# Interface mutations in a minibinder against a Ty1/copia-type reverse transcriptase domain protein

The target is a reverse transcriptase Ty1/copia-type domain-containing protein from Pentapetalae, possibly a single domain of it. Its site is a largely hydrophobic surface of helices and strands.

Target sequence: MTTATPATTPMCATTPLTLHTGTPLPDPTEYRATVGSLQYLSLTCPDISYAVNKLSQYMHRSTTDHWTAVKRILRYLVGTHTNGLFFSTQNTPSLHAFTDADWAGDKDDYMSTGAYLVYYGSHPIAWSSKKQSGIARSSTEAEYRSVANTTAEVTWIKSLLTELGIKTTTAPAIYCDNKGATYLCANPMFHSRMKHLALDYHFVRNHVQAGNIRVSHIHSSDQLADALTKPLSRPLFHTLRVKIGLATPRPS

Starting minibinder, 66 residues: SEERKKILRKTIEKYEKIFEEGELDPYLLFILIRLAQIASGEKPKPLPPTTEGQKRYVKEFKKKLE

Backbone model:
């Protein structure tokens, strides 16, 4: 396996991975150990976060297809071994985040994956890719849950920055590319179709009204969190990886 | 700075007490490492891309705060 060809992306975009594909592994010990190590590595490697989170969901019933997908992450890491998070020179310090959800992306149970990337200036400081705990009935609902989760994290990070004496400029900005979710964040009207989101809705609204956060719409091509919610084609994955701040060292 | 190290040390101790096990959650620890690099005004350096390197870096970071 150490001589395997490097992979250009951590997970194949064209072949969906499901719980029942492949043959159950007779001994899942190596699968569980490897995925456990990758979970720790994802704390410094945002580009593998989605793939690792997806494969961690199969630890109780891992198959040969799941193991092949784990080996692909390893092949990706071989090709990106010298990469790391590189931070550009920054201007005005600001706390902001990208939040996204892939509505009903899991082909087994149609649960959504939510993700965020939190930046201080140009520096990515926190990120997550995680299966949502409840079924969203629309892309707007899935995105709104991701906004709520991101609001909690950003608010906590801001309190941590204050404790450390690190200056911030204005209320943290949370960027999402769903116009419906953005509208719900900006308006006091509660839509009756969203009753099962009532706790998330009021949580986000309270923070927006208090001036603790801002929620702004971005174009989908600028949604950096896409790399953490779904497998992407090679060209799109590479583009987002560079924008996130992952690069190879320059040859000069 | 020495004042920054003191604040970081107290912050780590606070969160270790909250978690009862006496170990800081690795997710929080890496956030603190990134923020410490930013606050020092130094050029941020990439964290090691291996699990063993990450663990060593964490140990060295905690040692520097003592």
């Amino acid at each position: 396996m150490t001589t395997a060809t490097p992979a250009t992306t951590p997970m194949c975009a064209t072949t969906p991975l499901t719980l029942h594909t492949g043959t159950p592994l007779p001994d899942p010990t190596e699968y569980r150990a490897t995925v456990g190590s990758l979970q720790y590595l994802s704390l410094t490697c945002p580009d593998i976060s989605y793939a690792v989170n997806k494969l961690s969901q199969y630890m109780h019933r891992s198959t040969t297809d799941h193991w092949t997908a784990v080996k692909r992450i390893l092949r990706y890491l071989v090709g990106t071994h010298t990469n790391g998070l590189f931070f550009s020179t920054q201007n005005t310090p600001s706390l902001h985040a990208f939040t996204d959800a892939d509505w009903a992306g899991d082909k087994d149970d149609y649960m959504s994956t939510g993700a965020y990337l939190v930046y201080y200036g140009s520096h990515p400081i926190a990120w997550s890719s995680k299966k949502q705990s409840g079924i969203a009935r629309s892309s707007t609902e899935a995105e709104y849950r991701s906004v709520a989760n991101t609001t909690a994290e950003v608010t906590w990070i801001k309190s941590l920055l204050t404790e450390l004496g690190i200056k911030t400029t204005t209320a943290p900005a949370i960027y999402c590319d769903n116009k419906g979710a953005t509208y719900l964040c900006a308006n006091p009207m509660f839509h009756s179709r969203m009753k099962h989101l009532a706790l998330d809705y009021h949580f986000v609204r309270n923070h927006v009204q208090a001036g603790n956060i801002r929620v702004s719409h971005i174009h989908s091509s600028d949604q950096l969190a896409d790399a953490l919610t779904k497998p992407l084609s090679r060209p799109l994955f590479h583009t987002l990886r560079v924008k996130i701040g992952l690069a190879t060292p320059r040859p000069s | 700075s020495e004042e920054r190290k003191k604040i970081l040390r107290k912050t780590i101790e606070k969160y270790e007490k909250i978690f009862e096990e006496g170990e800081l959650d690795p997710y929080l620890l890496f956030i603190l490492i990134r923020l410490a690099q930013i606050a020092s005004g130094e050029k941020p350096k990439p964290l090691p891309p291996t699990t063993e390197g990450q663990k060593r870096y964490v140990k060295e970071f905690k040692k520097k705060l003592e």

Initially, binder helix 2 lies across target L43, I125, W156 and L160, helix 1 meets target E163 and L164, and helix 3 rests near target Y40. All structures and binding outcomes here are computed rather than measured. Each design derives from the best so far, called the parent.

## L28K/I31T

L28K/I31T seems to help predicted binding and is carried forward. Binder K28 keeps the leucine's contact with target W156 and adds a salt bridge to E153. Binder T31 trades target A126 for I157, retains W156 and hydrogen-bonds to the I125 backbone. Both plausibly combine nonpolar contact with a matched polar group, but their contributions cannot be separated.

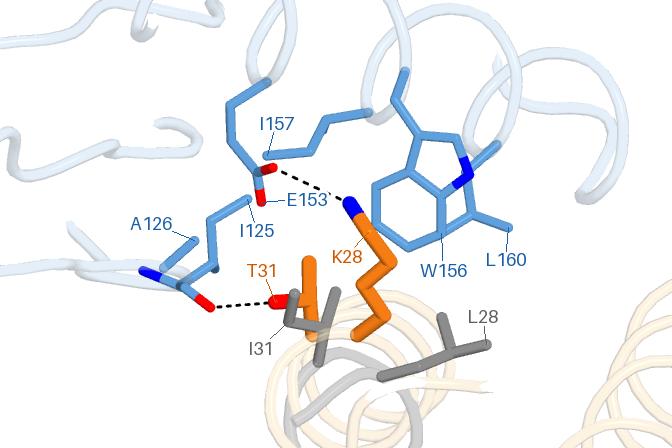
L28K/I31T near target I125, E153 and W156, with old side chains gray, new ones orange and target residues blue. In every panel, a dashed line is a polar contact in that particular model; the text follows the consensus of the predictions, so the two can differ.

## K28L/P44Y

With K28L/P44Y, modelled binding comes out weaker than for the parent, which is retained. Binder L28 still touches target W156 but cannot pair with E153, a likely cost. Binder Y44 meets target L85, whereas the proline met F87, and may share responsibility.

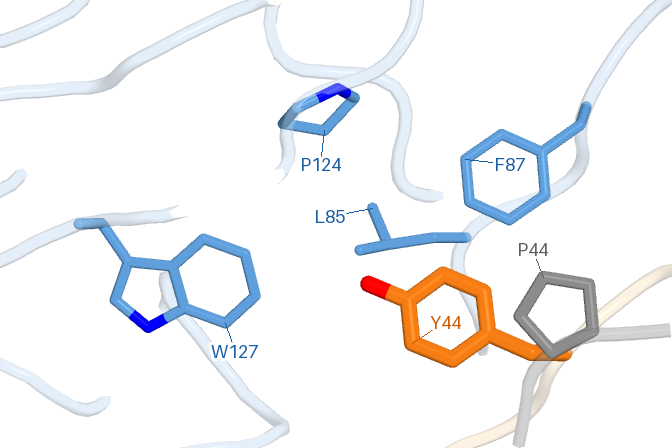
P44Y near target L85 and F87, with the old binder superimposed on the new pose.

## P26H/F30V

P26H/F30V roughly matches the parent in predicted binding and is not adopted. Binder H26 contacts target Y40 and L43, where proline only grazed L43, while the smaller V30 gives up most of the phenylalanine's contact with L43. The gain and loss may cancel.

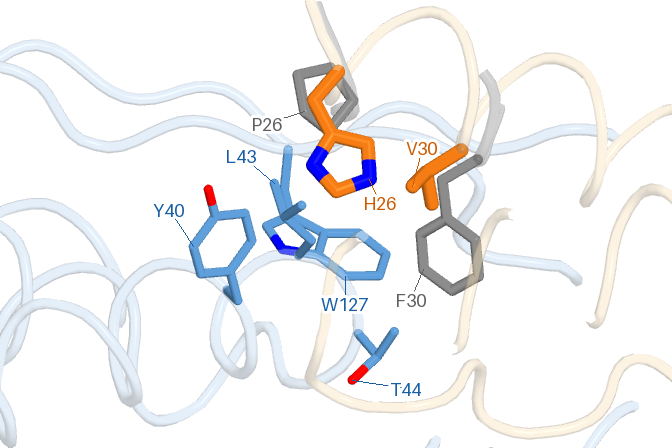
P26H/F30V beside target Y40, L43 and T44.

## P26V/Y27K/T31V

Predicted affinity for P26V/Y27K/T31V goes up, making it the parent. Binder K27 preserves the tyrosine's contact with target L43 and adds hydrogen bonds to S128 and the W127 backbone, suggesting that a flexible donor suits this strand. Binder V31 loses the hydrogen bond to target I125 but gains contact with A126. Binder V26, like proline, only brushes target L43.

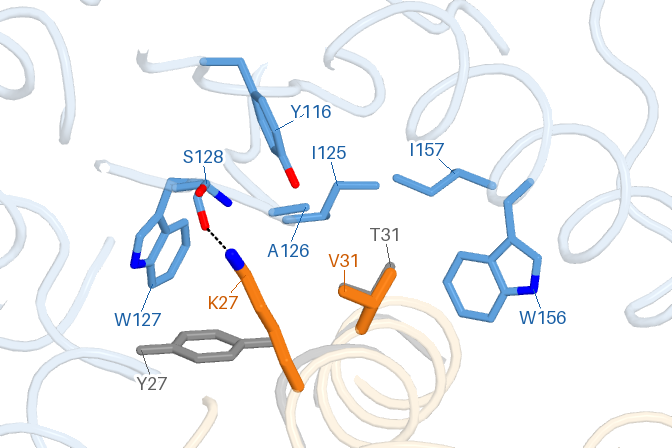
Y27K and T31V with target A126, W127, S128 and W156.

## L24K/R34H

L24K/R34H seems to hurt predicted binding severely and is discarded. Binder R34 hydrogen-bonds to the backbones of target L43 and I125 and lies against I125 and W127. The shorter histidine keeps only a marginal I125 contact, apparently with nothing to compensate. Binder K24 also loses the leucine's faint contact with target W156.

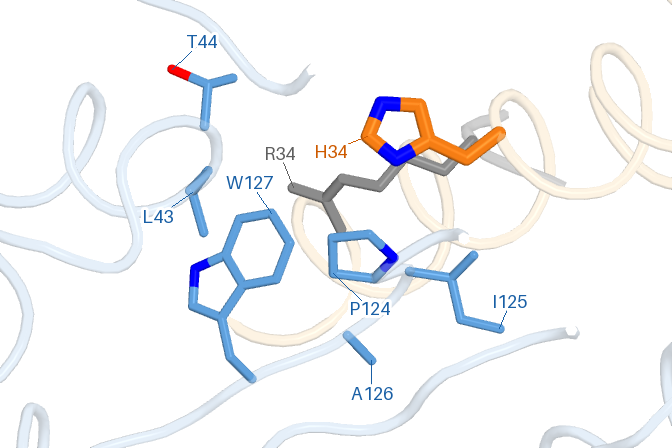
R34H among target L43, I125 and W127.

## R34P/L35M

With R34P/L35M, computed binding comes out about equal to that of the parent, which stays. Binder P34 exchanges the arginine's contacts for target F87, and M35 keeps target Y120, I125 and L161 but loses L160 and L164. New hydrogen bonds from binder R4 and L47 to the backbones of target G165 and L85, respectively, may compensate. The arginine thus appears dispensable in this combination.

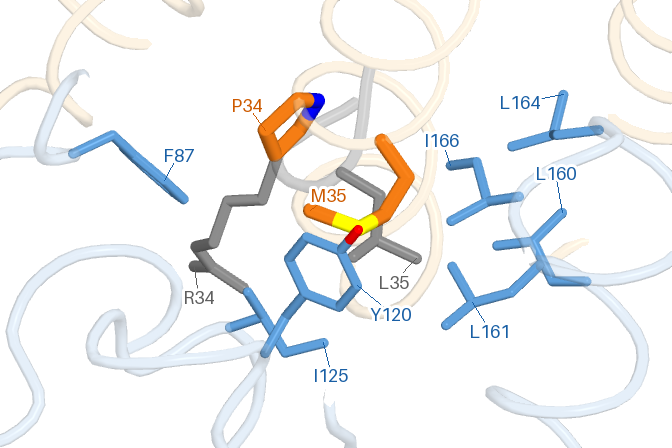
R34P/L35M with target F87, Y120, I125 and L161.

## L24F/V31W

L24F/V31W is predicted to underperform the parent by a wide margin and is dropped. The binder cannot be placed reliably, so its new contacts are unknown. In the parent, binder V31 fits against target A126, W156 and I157, where tryptophan is probably too bulky. An effect of binder F24 cannot be excluded.

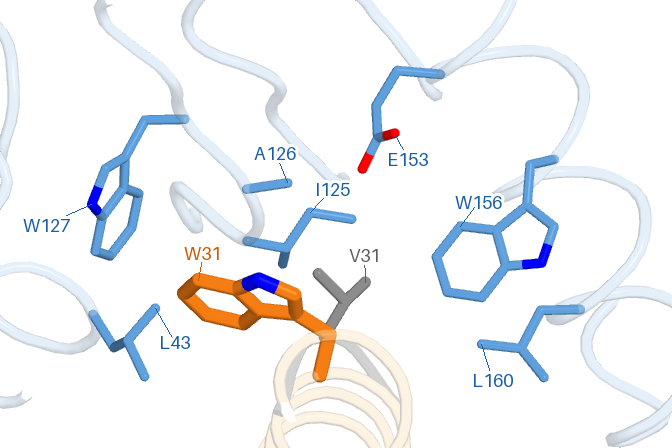
V31W among target I125, A126 and W156.

## L24G/L35V/K43R

Predicted affinity for L24G/L35V/K43R goes down, and the parent stands. Binder L35 reaches target Y120, I125, L160, L161 and L164, whereas valine reaches only L161 and probably underfills this hydrophobic pocket. In the binder's loops, G24 loses a faint contact with target W156, and R43 gains one with target F87.

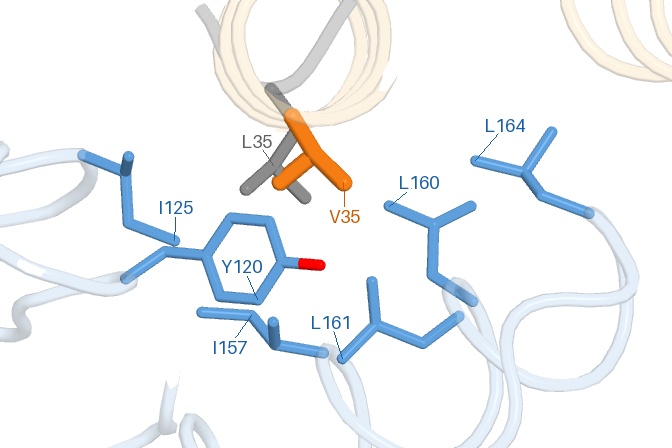
L35V facing target Y120, I125, L161 and L164.

## R4H/Y15N/G41Q

R4H/Y15N/G41Q appears to damage predicted binding greatly and is rejected. No dependable arrangement of the complex emerges. In the parent, binder R4 hydrogen-bonds to the target L164 backbone, while Y15 lies against target L160 and hydrogen-bonds to E163. Shorter side chains may loosen helix 1, although replacing binder G41, which has no stable target contact, could also strain its loop.

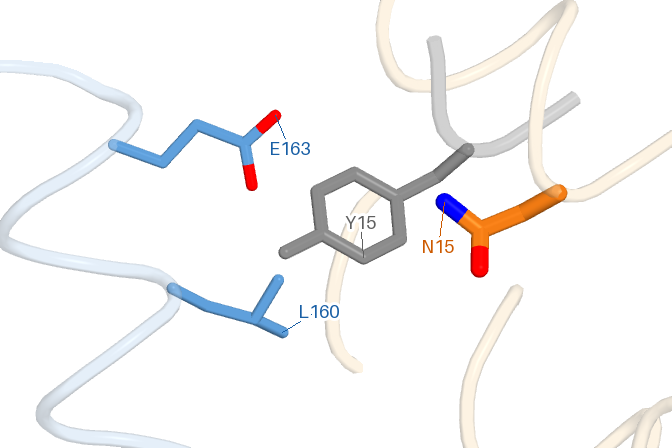
Y15N beside target L160 and E163.

## V31T/A39L

With V31T/A39L, modelled binding comes out stronger than for the parent, and both mutations are kept. Binder T31 restores the hydrogen bond to the target I125 backbone, and L39 reaches target L164 and I166, where alanine has no lasting contact. Added hydrophobic burial may matter more, since both threonine and valine at binder position 31 occur in improved designs.

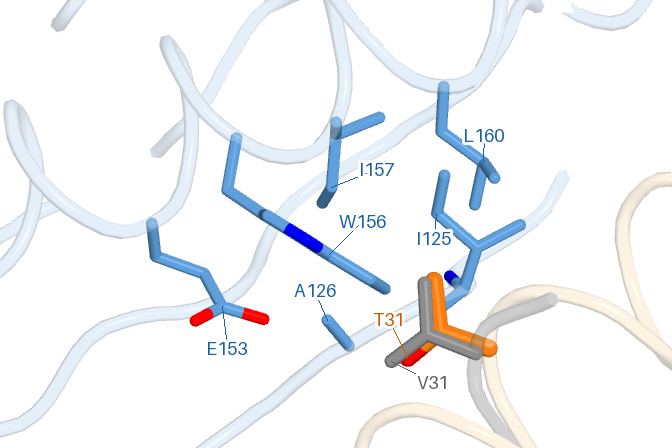
V31T with target I125, W156 and I157.

## T11V/P44I

T11V/P44I outperforms the parent in predicted binding and replaces it. Binder V11 keeps target L164 and adds E163, perhaps because a methyl group suits their aliphatic portions better than a hydroxyl. Binder I44 loses the proline's contact with target F87, while binder I38 and P49 gain target N91 and Y40, respectively.

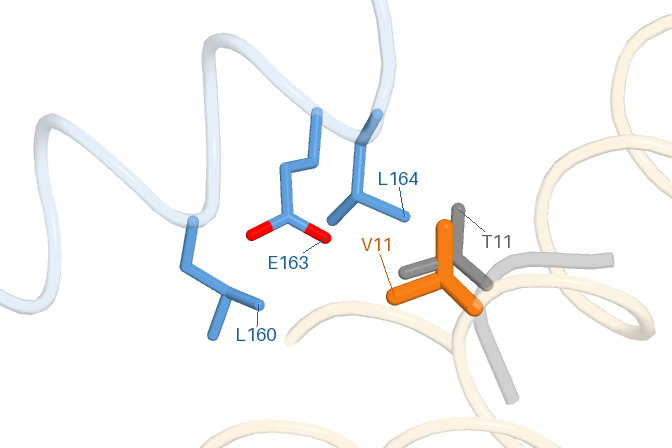
T11V beside target L160, E163 and L164.

## L32V/Q54I

Predicted affinity for L32V/Q54I rises, and this design becomes the parent. Binder V32 holds target L160 and exchanges L164 for W156. Binder I54 loses the glutamine's contact with target Y40, while binder P49 gains target L41. These mixed changes do not clearly explain the improvement.

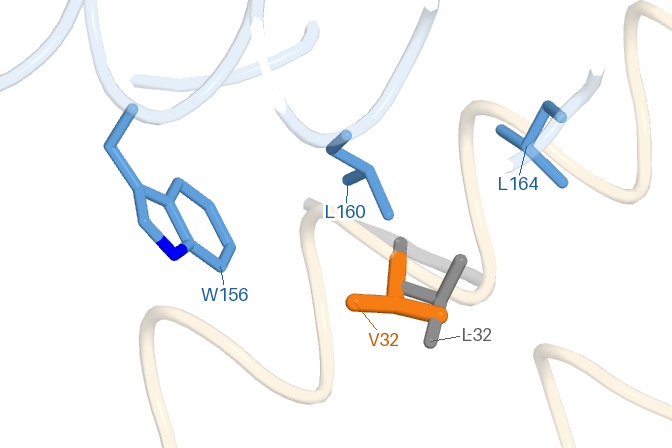
L32V near target W156, L160 and L164.

## F19Y/Q37Y

F19Y/Q37Y seems to hurt computed binding and is not kept. Neither binder position engages the target consistently before or after mutation, so the contacts leave the decline unexplained.

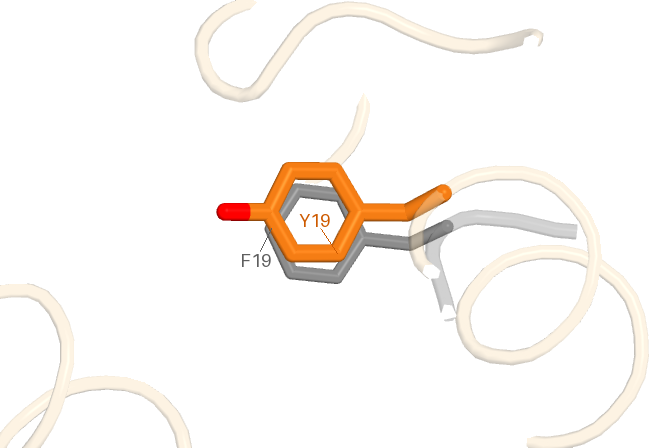
F19Y, with no target residue near enough to be drawn.

## R4F/T51F

With R4F/T51F, predicted binding comes out weaker, leaving the parent in place. Binder F4 rests on target I166, which arginine only skims. Binder F51 still touches target Y40 but lacks the threonine's hydrogen bond. That loss may contribute, as may binder L35 and L39 both losing contact with target L164.

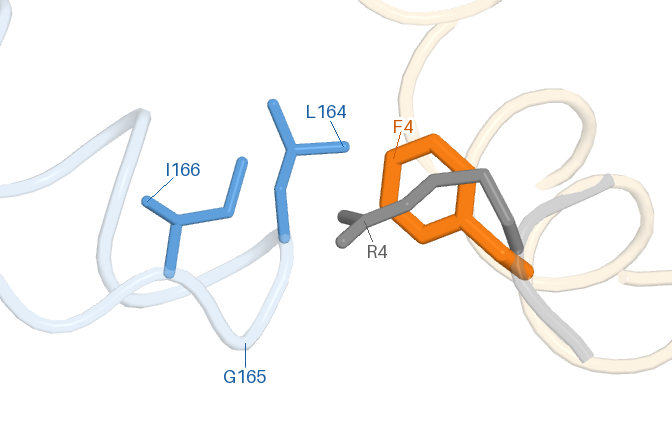
R4F near target L164, G165 and I166.

## I33F/L39F

I33F/L39F underperforms the parent in modelled binding and is set aside. Binder F39 keeps the leucine's contacts with target Y120, L164 and I166 and adds L161, while binder position 33 remains off the interface. The contacts offer no explanation, although either ring could introduce strain.

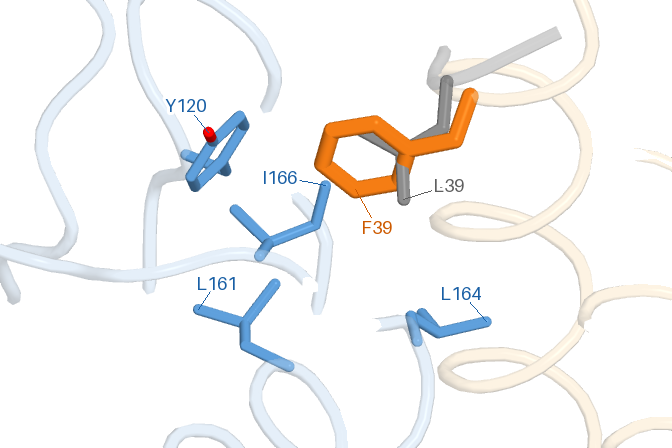
L39F among target Y120, L161, L164 and I166.

## Final design and interface preferences

The best design is the one obtained with L32V/Q54I. It carries T11V/P26V/Y27K/L28K/I31T/L32V/A39L/P44I/Q54I relative to the start and is predicted to bind far better, with a confidently modelled interface.

Final sequence: SEERKKILRKVIEKYEKIFEEGELDVKKLFTVIRLAQILSGEKIKPLPPTTEGIKRYVKEFKKKLE

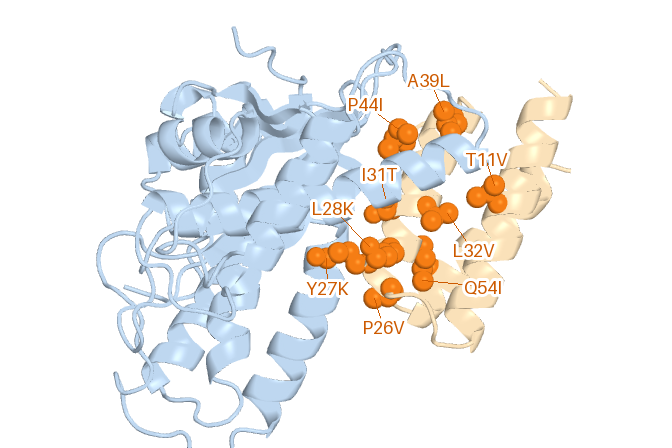
The final complex, with the target pale blue, the binder pale orange and side chains that differ from the start as orange spheres.

The predictions favor an interface carried by binder helix 2, although each preference is inferred from combined mutations. Leucines at binder positions 35 and 39 cover the hydrophobic patch around target Y120 and L164, and valine at 32 meets target W156 and L160. Binder position 31 suits a small branched residue, threonine or valine.

Polar groups are favored where they find partners: binder K27 with target S128 and the W127 backbone, binder K28 with target E153, and binder R34 with the target L43 and I125 backbones. On the flanks, binder V11, K14 and Y15 gather around target E163, and binder T51 hydrogen-bonds to target Y40.

The predictions disfavor designs with bulky aromatics at binder positions 31, 39 or 51, a shorter side chain at 35, or R4 and Y15 replaced together. The design with histidine at 34 also fares poorly, although proline there is tolerated alongside M35.